A nanobody against the mobilization protein MobA

A methionine sits in a loop of MobA from Pasteurellaceae, its flexible, hydrophobic side chain among mostly small or polar neighbours. That loop, a short helix and a stretch bearing acidic side chains formed much of the site for a 122-residue nanobody. All structures and effects described here were computed, and none was confirmed by experiment.

The target sequence, possibly a single domain of the protein: MIVKFFKKHGKGKASSCKACVDYLLNKPDDTAQILQGDPRLSQSIADSLDFNNTYTAGCLSFEESDLPEIQKREIMARFEKAMFAGLEPEQYNIAWVQHTDKGRLELNFVIPNVEMTSGKTPTTLLRQGRPPTC

The starting nanobody: QVQLVESGGGLVQAGGSLRLSCAASGLTISDYNLGWFRQAPGKEREFVAAILRSGRAVYADSVKGRFTISRDNSKNTQYLQMNSLKPEDTAVYYCAAIRSLRALGPYDFEYWGQGTQVTVSS

This is the structural model for those sequences.
Amino acid sequence: MIVKFFKKHGKGKASSCKACVDYLLNKPDDTAQILQGDPRLSQSIADSLDFNNTYTAGCLSFEESDLPEIQKREIMARFEKAMFAGLEPEQYNIAWVQHTDKGRLELNFVIPNVEMTSGKTPTTLLRQGRPPTC
Amino acid sequence: QVQLVESGGGLVQAGGSLRLSCAASGLTISDYNLGWFRQAPGKEREFVAAILRSGRAVYADSVKGRFTISRDNSKNTQYLQMNSLKPEDTAVYYCAAIRSLRALGPYDFEYWGQGTQVTVSS
């Protein structure tokens, strides 16, 4: 399993959460599957923010072509526990989209960079959930 | 005994307006994230608009600029003002409430109304 974070530099509208969600969902032949959350709601939250760096997106990439559903849920839960350490579930939003179009399992995520109860960042979410460099 | 009751749906000509209401009992709406979803025949339920606990309103791209979500905490009621209606807005509209937005699919909200039909004729 490799964790990758998507870079957002160099491409104006390509850096928007809408462009990211469009890419995640626009795959042929059901090779994109929403596993958890609502990516369009997550997009709308991110795109409503007035500051730079409105979302974090990335994937968990696997050598396997698939995994059992229970194992996928455990992996996603462990990732969220690490990413959002010190936050209650009501304080963050995440959506998960599975890709299988490359013959390998990818678990893609999109996160609005906002603390959901206050509507503020960067003091809480970005500090605790800052992605490693890709 | 939580209950959400929608009203204000109906038949309207294209370009017209409707205001949907969702009255809540058994919960205090200021403690919840509030939303509207819609479902057209043969389609999955889709996100329309939400007003977050923080007070931030968010909208699906297809309705942005035409629809406005609001709440009146003193009446424990949320509203969806729908302007410039199009035939593609025809659907059953559901109001919803949820405390945590972590795992939000169209079927993951804690409380749902029964739905109100909106029909937009050409």

Numbering runs sequentially along each chain, with no antibody scheme. The methionine is the target's Met116, and at the start Leu52 of CDR2 rested against it. The rest of CDR2 and the framework residue Phe47 covered the target helix from Leu41 to Ser48, while in CDR3 Arg102 formed a salt bridge with the target's Glu80. Each mutant was built on the best design so far, the incumbent, and compared with it.

Following R53S and R56S, both in CDR2, the modelled complex was less stable. The binder's Arg56 had lain against the target's Ser48 and Leu49 and hydrogen-bonded to the backbone of Ser48 and Gly119, whereas Arg53 had only grazed Glu90 and Thr117. Neither short serine held a steady contact. Position 56 lost more, but the pair could not be separated, and both substitutions were dropped.

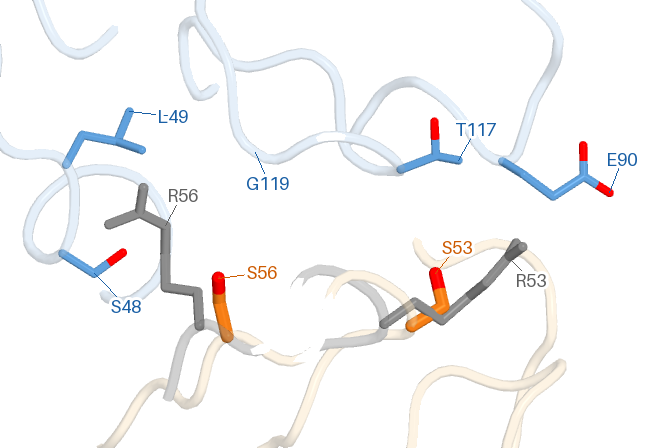
R53S and R56S near the target's Ser48, Leu49, Glu90, Thr117 and Gly119, with old side chains gray, new ones orange and target residues blue. Each close-up shows one of several predicted models, with close polar atoms joined by dashes; the text counts only contacts that most of the models share.

The model suggested that A57L with Y59W, also in CDR2, did not affect recognition of the target. Leucine only brushed the target's Ser48, as alanine had. The binder's residue 59 bonded to the target's Ser44 through its main chain, which tryptophan did equally well. Leu52 lost its contact with Met116 at no evident cost, and the incumbent stayed.

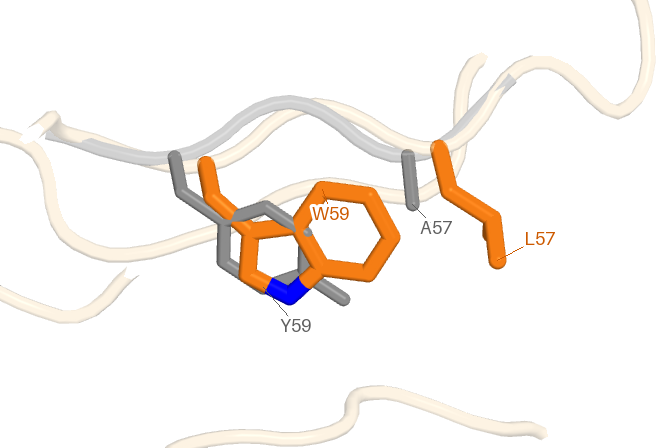
A57L and Y59W, with no target residue near enough to be drawn.

With Y59H in CDR2 and G105L in CDR3, the binder was predicted to bind about equally well. Histidine preserved the main-chain bond to the target's Ser44. The new leucine just reached the target's Gly37, probably too glancing a touch to bury much hydrophobic surface. Neither was kept.

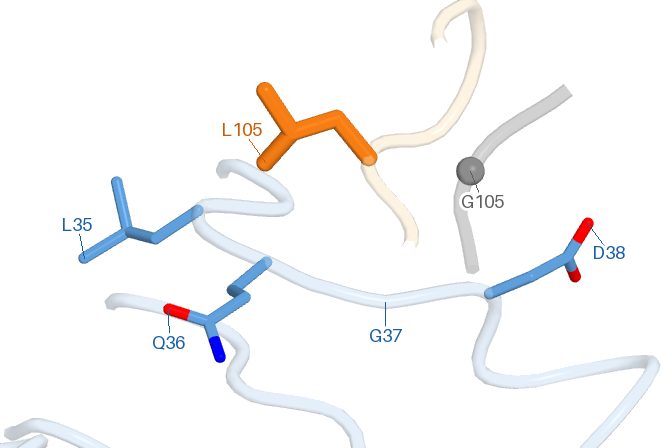
G105L beside the target's Leu35, Gln36, Gly37 and Asp38.

The R56F mutant had lower predicted affinity than the incumbent. The ring still lay on the target's Ser48 and Leu49, but it had no donors for the backbone of Ser48 and Gly119. A new main-chain bond between the binder's Arg102 and the target's Ile94 did not compensate. Since this was a lone substitution, it implied that packing was not enough at position 56 and that arginine's charged, hydrogen-bonding tip mattered.

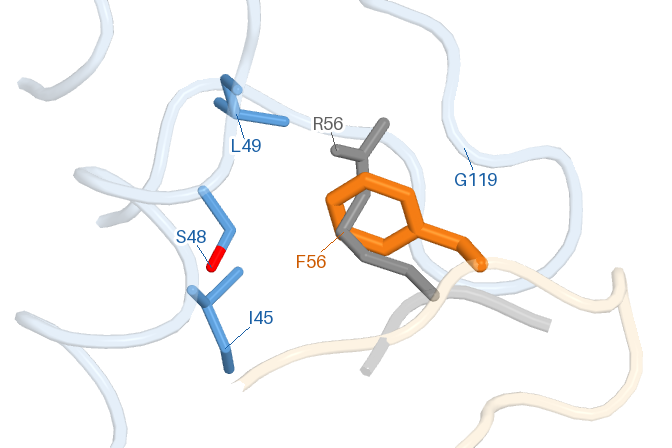
R56F with the target's Ile45, Ser48, Leu49 and Gly119.

Following V58I in CDR2 and P106G in CDR3, the computed stability of the complex was much the same. Isoleucine sat on Ser44 and Ile45 of the target helix just as valine had, so its extra carbon found no new partner. Neither proline nor glycine at 106 had a steady contact, and the incumbent stood.

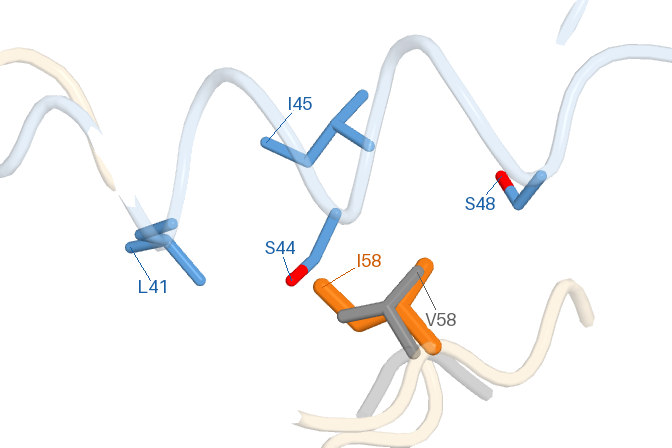
V58I against the target's Leu41, Ser44, Ile45 and Ser48.

In the model, V58A with Y59F left recognition essentially unchanged. Even alanine reached the target's Ser44 and Ile45, and phenylalanine retained the main-chain bond to Ser44. Elsewhere, the target's Asp47 gained a salt bridge with the binder's Lys64 but also came close to the like-charged Asp61, and the binder's Ala103 made a backbone bond to the target's Gly37. These shifts brought no net advantage, so the pair was set aside.

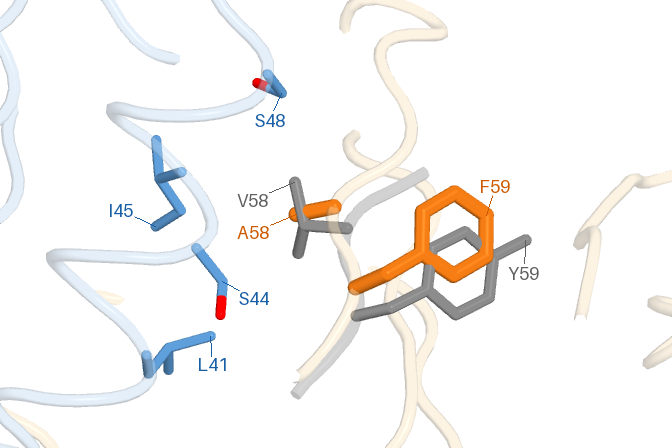
V58A and Y59F, shown with the target's Leu41, Ser44, Ile45 and Ser48.

With L104F in CDR3, the binder was expected to hold the target about as well as before. Neither leucine nor phenylalanine made a lasting contact, so the ring apparently had nothing to pack against. The leucine stayed.

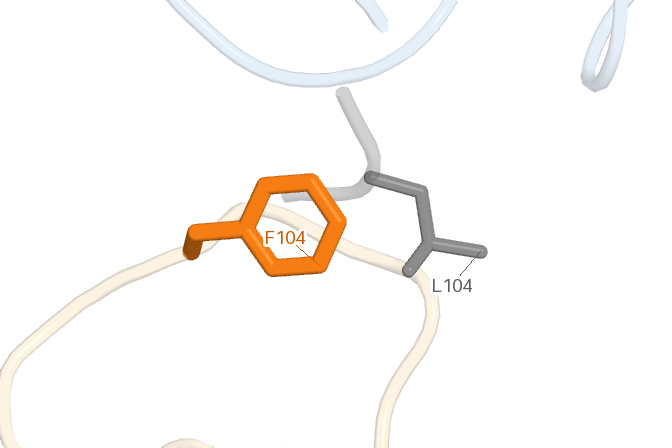
L104F, with the old binder laid onto the new pose and no target residue within drawing distance.

For R56Y with A57G, predicted affinity fell below the incumbent's. Tyrosine packed on the target's Ser48 and Leu49 and hydrogen-bonded to the backbone of Ser48 and Asp50, though not Gly119. Glycine still only skimmed Ser48, and the binder's Ala103 came off the target's Gln36. Hydrogen bonding from a neutral ring thus seemed no replacement for arginine, perhaps because a positive charge suits the neighbourhood of Asp50. The glycine may also have loosened CDR2, and both were discarded.

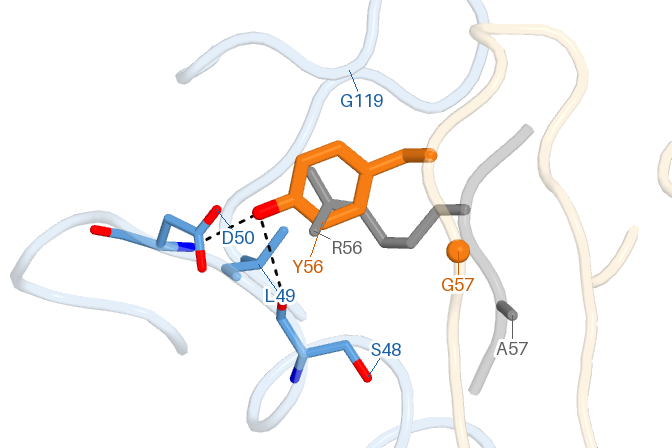
R56Y and A57G by the target's Ser48, Leu49, Asp50 and Gly119.

Following L101I in CDR3, the modelled complex was about equally stable. The side chain traded the target's Leu41 for Met116, one hydrophobic partner for another, while its main chain stayed bonded to the target's Asn93. The binder's Arg102 gained a backbone bond to Ile94, and its Asp61 approached the like charge of the target's Asp47. The incumbent was retained.

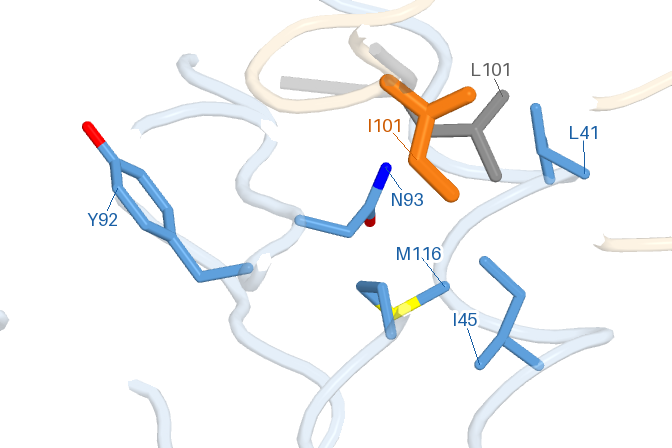
L101I among the target's Leu41, Ile45, Tyr92, Asn93 and Met116.

The model suggested that Y59F combined with R99F, in CDR3, hindered recognition. Residue 59 kept its main-chain bond to the target's Ser44. The binder's Arg99 had been at the fringe of the target's Glu90, and phenylalanine now pressed against that acidic residue, a poor partner for a nonpolar ring. Because Y59F had been tolerated alongside V58A, suspicion fell on R99F, although it was never tested alone. Neither went forward.

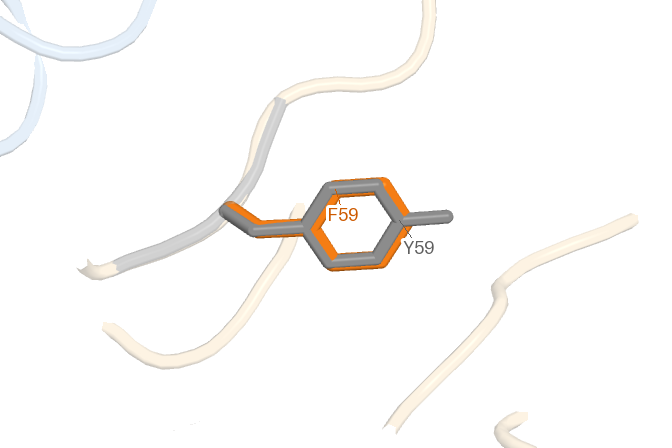
Y59F, with no target residue close enough to appear.

With Y59R and R99K, the binder was predicted to bind as well as the incumbent. Lysine kept a positive charge in light contact with the target's Glu90, consistent with a preference for a basic residue there. Arginine at 59 made the usual main-chain bond to Ser44, and the binder's Asp61 again neared the target's Asp47. This pair was not adopted either.

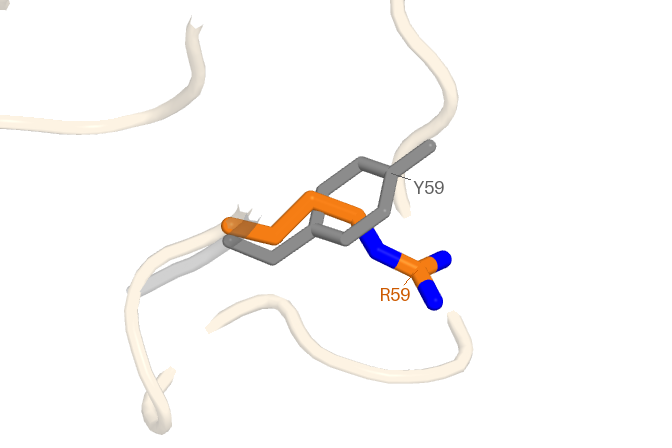
Y59R, shown with no target residue in drawing range.

The L52P mutant showed lower computed affinity. Leucine had packed on the target's Met116, whereas proline made no steady contact. The binder's Arg56 also slipped off the target's Leu49, and Ala103 off Gln36. Losing the Met116 contact had been harmless before, so proline probably did wider damage, removing hydrophobic bulk and constraining the CDR2 backbone. Leucine was kept.

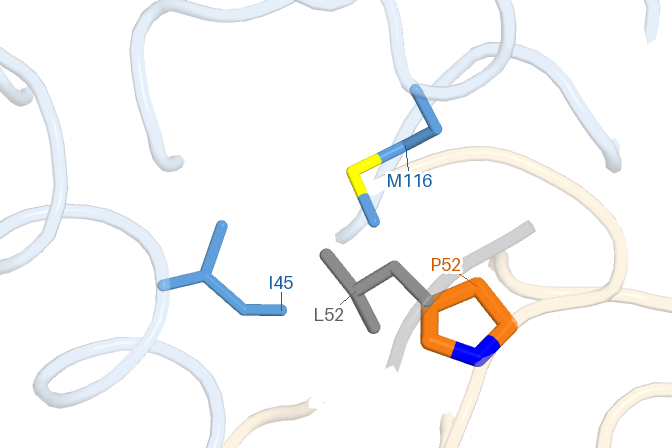
L52P next to the target's Ile45 and Met116.

Following A50G and R53K in CDR2, the predicted stability of the complex hardly moved. Glycine gave up a marginal contact with the target's Leu41, while lysine kept arginine's charge and its faint touch on Glu90 and Thr117. The binder's Asp61 once more sat near the target's Asp47. The starting design remained the incumbent.

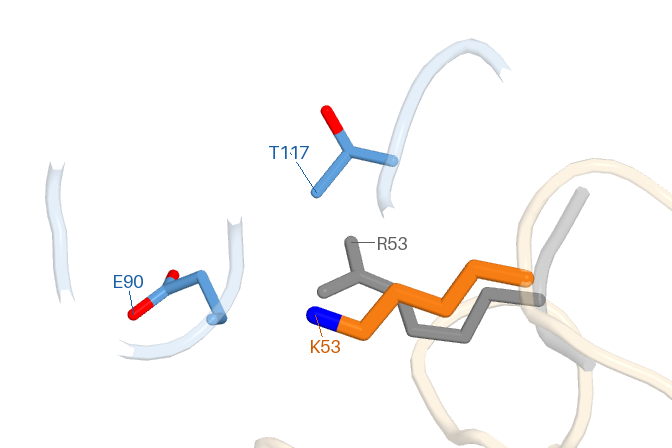
R53K with the target's Glu90 and Thr117.

According to the model, L52K with R56Y severely hindered recognition. The mutant could not be placed on the target with confidence, so there were no new contacts to read. It replaced the leucine beside the target's Met116 with a charge and removed the arginine that bonded to Ser48 and Gly119. R56Y had done less harm in its earlier pairing, which hinted that lysine added to the damage. Both were rejected.

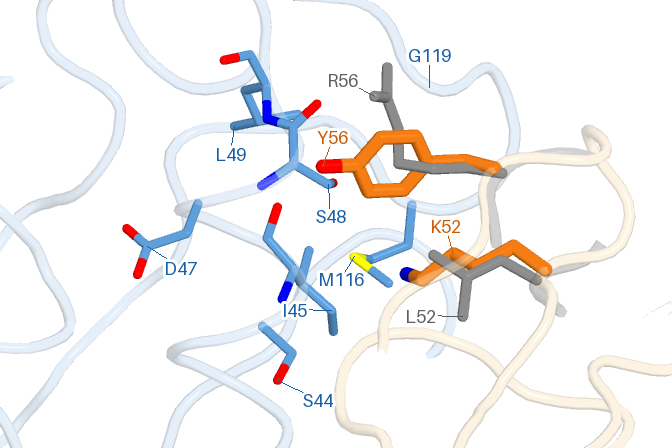
L52K and R56Y laid onto the earlier design's pose, near the target's Ile45, Ser48, Leu49, Met116 and Gly119.

With S54W in CDR2, the binder was predicted to bind better. Serine had touched only the target's Ser118, but the indole spread over Val114, Met116, Ser118 and Gly119. A broad, flat ring plausibly suited this loop because it could cover hydrophobic side chains and small residues together. The binder's Arg56 also gained a salt bridge with the target's Asp50 while leaving Leu49, and Leu52 and Val58 lost their respective contacts with Met116 and Ile45. S54W was carried forward in the new incumbent.

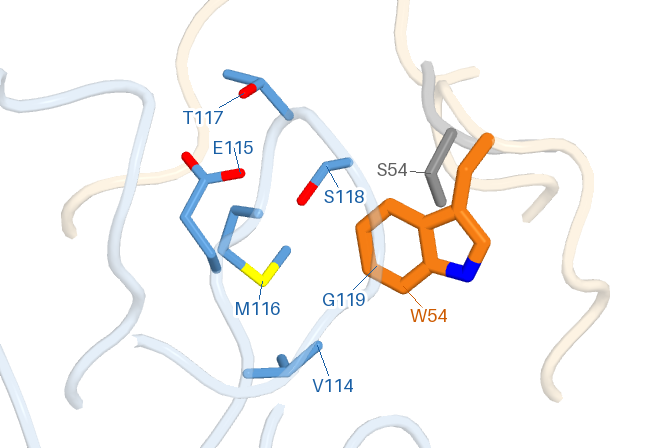
S54W along the target loop from Val114 to Gly119, including Met116 and Ser118.

Adding S100T and L104A in CDR3 gave far higher predicted affinity than S54W alone. Serine at 100 had packed on the target's Glu90, and threonine, with its extra methyl, took in Pro89 as well. Alanine at 104 merely skirted the target's Gly37 and Asp38, where leucine had grazed Gly37.

The surrounding contacts shifted too. The binder's Ala103 made a backbone bond to Gly37, Arg102 took over from Leu101 in bonding to Asn93, and Phe47 reached the target's Arg40. Hydrogen bonds from Tyr59 to the target's Ser44 and from Arg102 to Tyr92 were lost. A smaller residue at 104 may have let CDR3 settle more snugly, but the contacts did not fully explain so large a gain, and neither substitution could be credited alone. Both joined the incumbent.

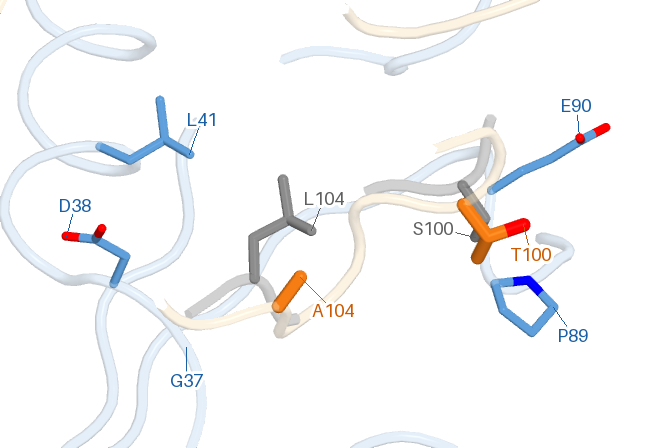
S100T and L104A with the target's Gly37, Asp38, Leu41, Pro89 and Glu90.

Following L52R, the modelled complex was far less stable. In this incumbent Leu52 packed on the target's Ile45, whereas arginine made only glancing contact with Ile45, Val114 and Met116. The binder's Trp54 shifted from Val114 toward Thr117, Arg53 left Thr117, and Phe47 left Arg40. Restored main-chain bonds from Tyr59 and Leu101 did not make up for this. A charge probably fitted badly in such hydrophobic surroundings, as the lysine mutant had hinted, and leucine stayed.

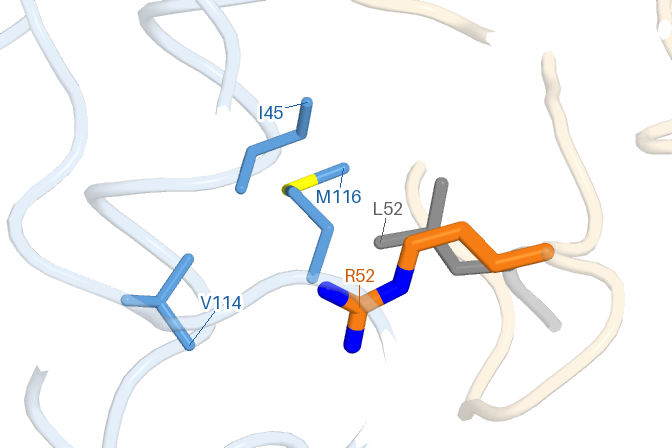
L52R amid the target's Ile45, Val114 and Met116.

The best design overall carried S54W, S100T and L104A. It was predicted to bind far better than the start, with a confidently modelled interface.

Its sequence: QVQLVESGGGLVQAGGSLRLSCAASGLTISDYNLGWFRQAPGKEREFVAAILRWGRAVYADSVKGRFTISRDNSKNTQYLQMNSLKPEDTAVYYCAAIRTLRAAGPYDFEYWGQGTQVTVSS

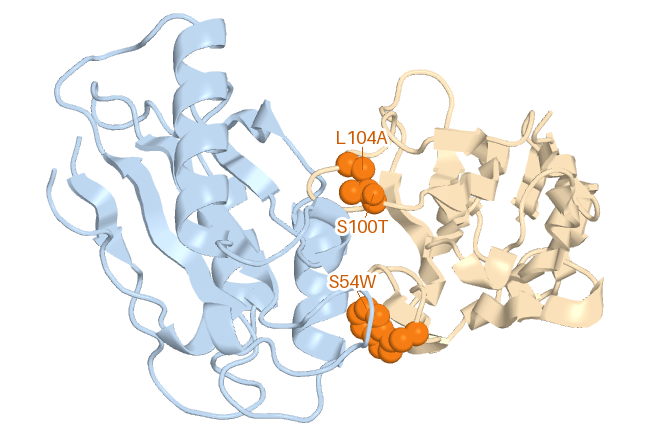
The final complex, with the target pale blue, the binder pale orange and the side chains that differ from the start as orange spheres.

For this target, the predictions favored a CDR2 with a broad aromatic, Trp54, over the Met116 loop and an aliphatic Leu52 against Ile45. They also favored Arg56, bonded to the target's Ser48 backbone and paired with Asp50. In CDR3 they favored the combination of Thr100, on the target's Pro89 and Glu90, with a small Ala104. The best model further had an aliphatic Leu101 on the target's Leu41 and Met116, Phe47 on the helix, and salt bridges from Arg53 to Glu90 and from Arg102 to Glu80, though Phe47 and Arg102 were never varied. Binder positions 58 and 59 appeared tolerant, with little to gain. The predictions argued against proline or a positive charge at 52, against trading Arg56 for a neutral residue and, less certainly, against a nonpolar ring at 99 beside the target's Glu90.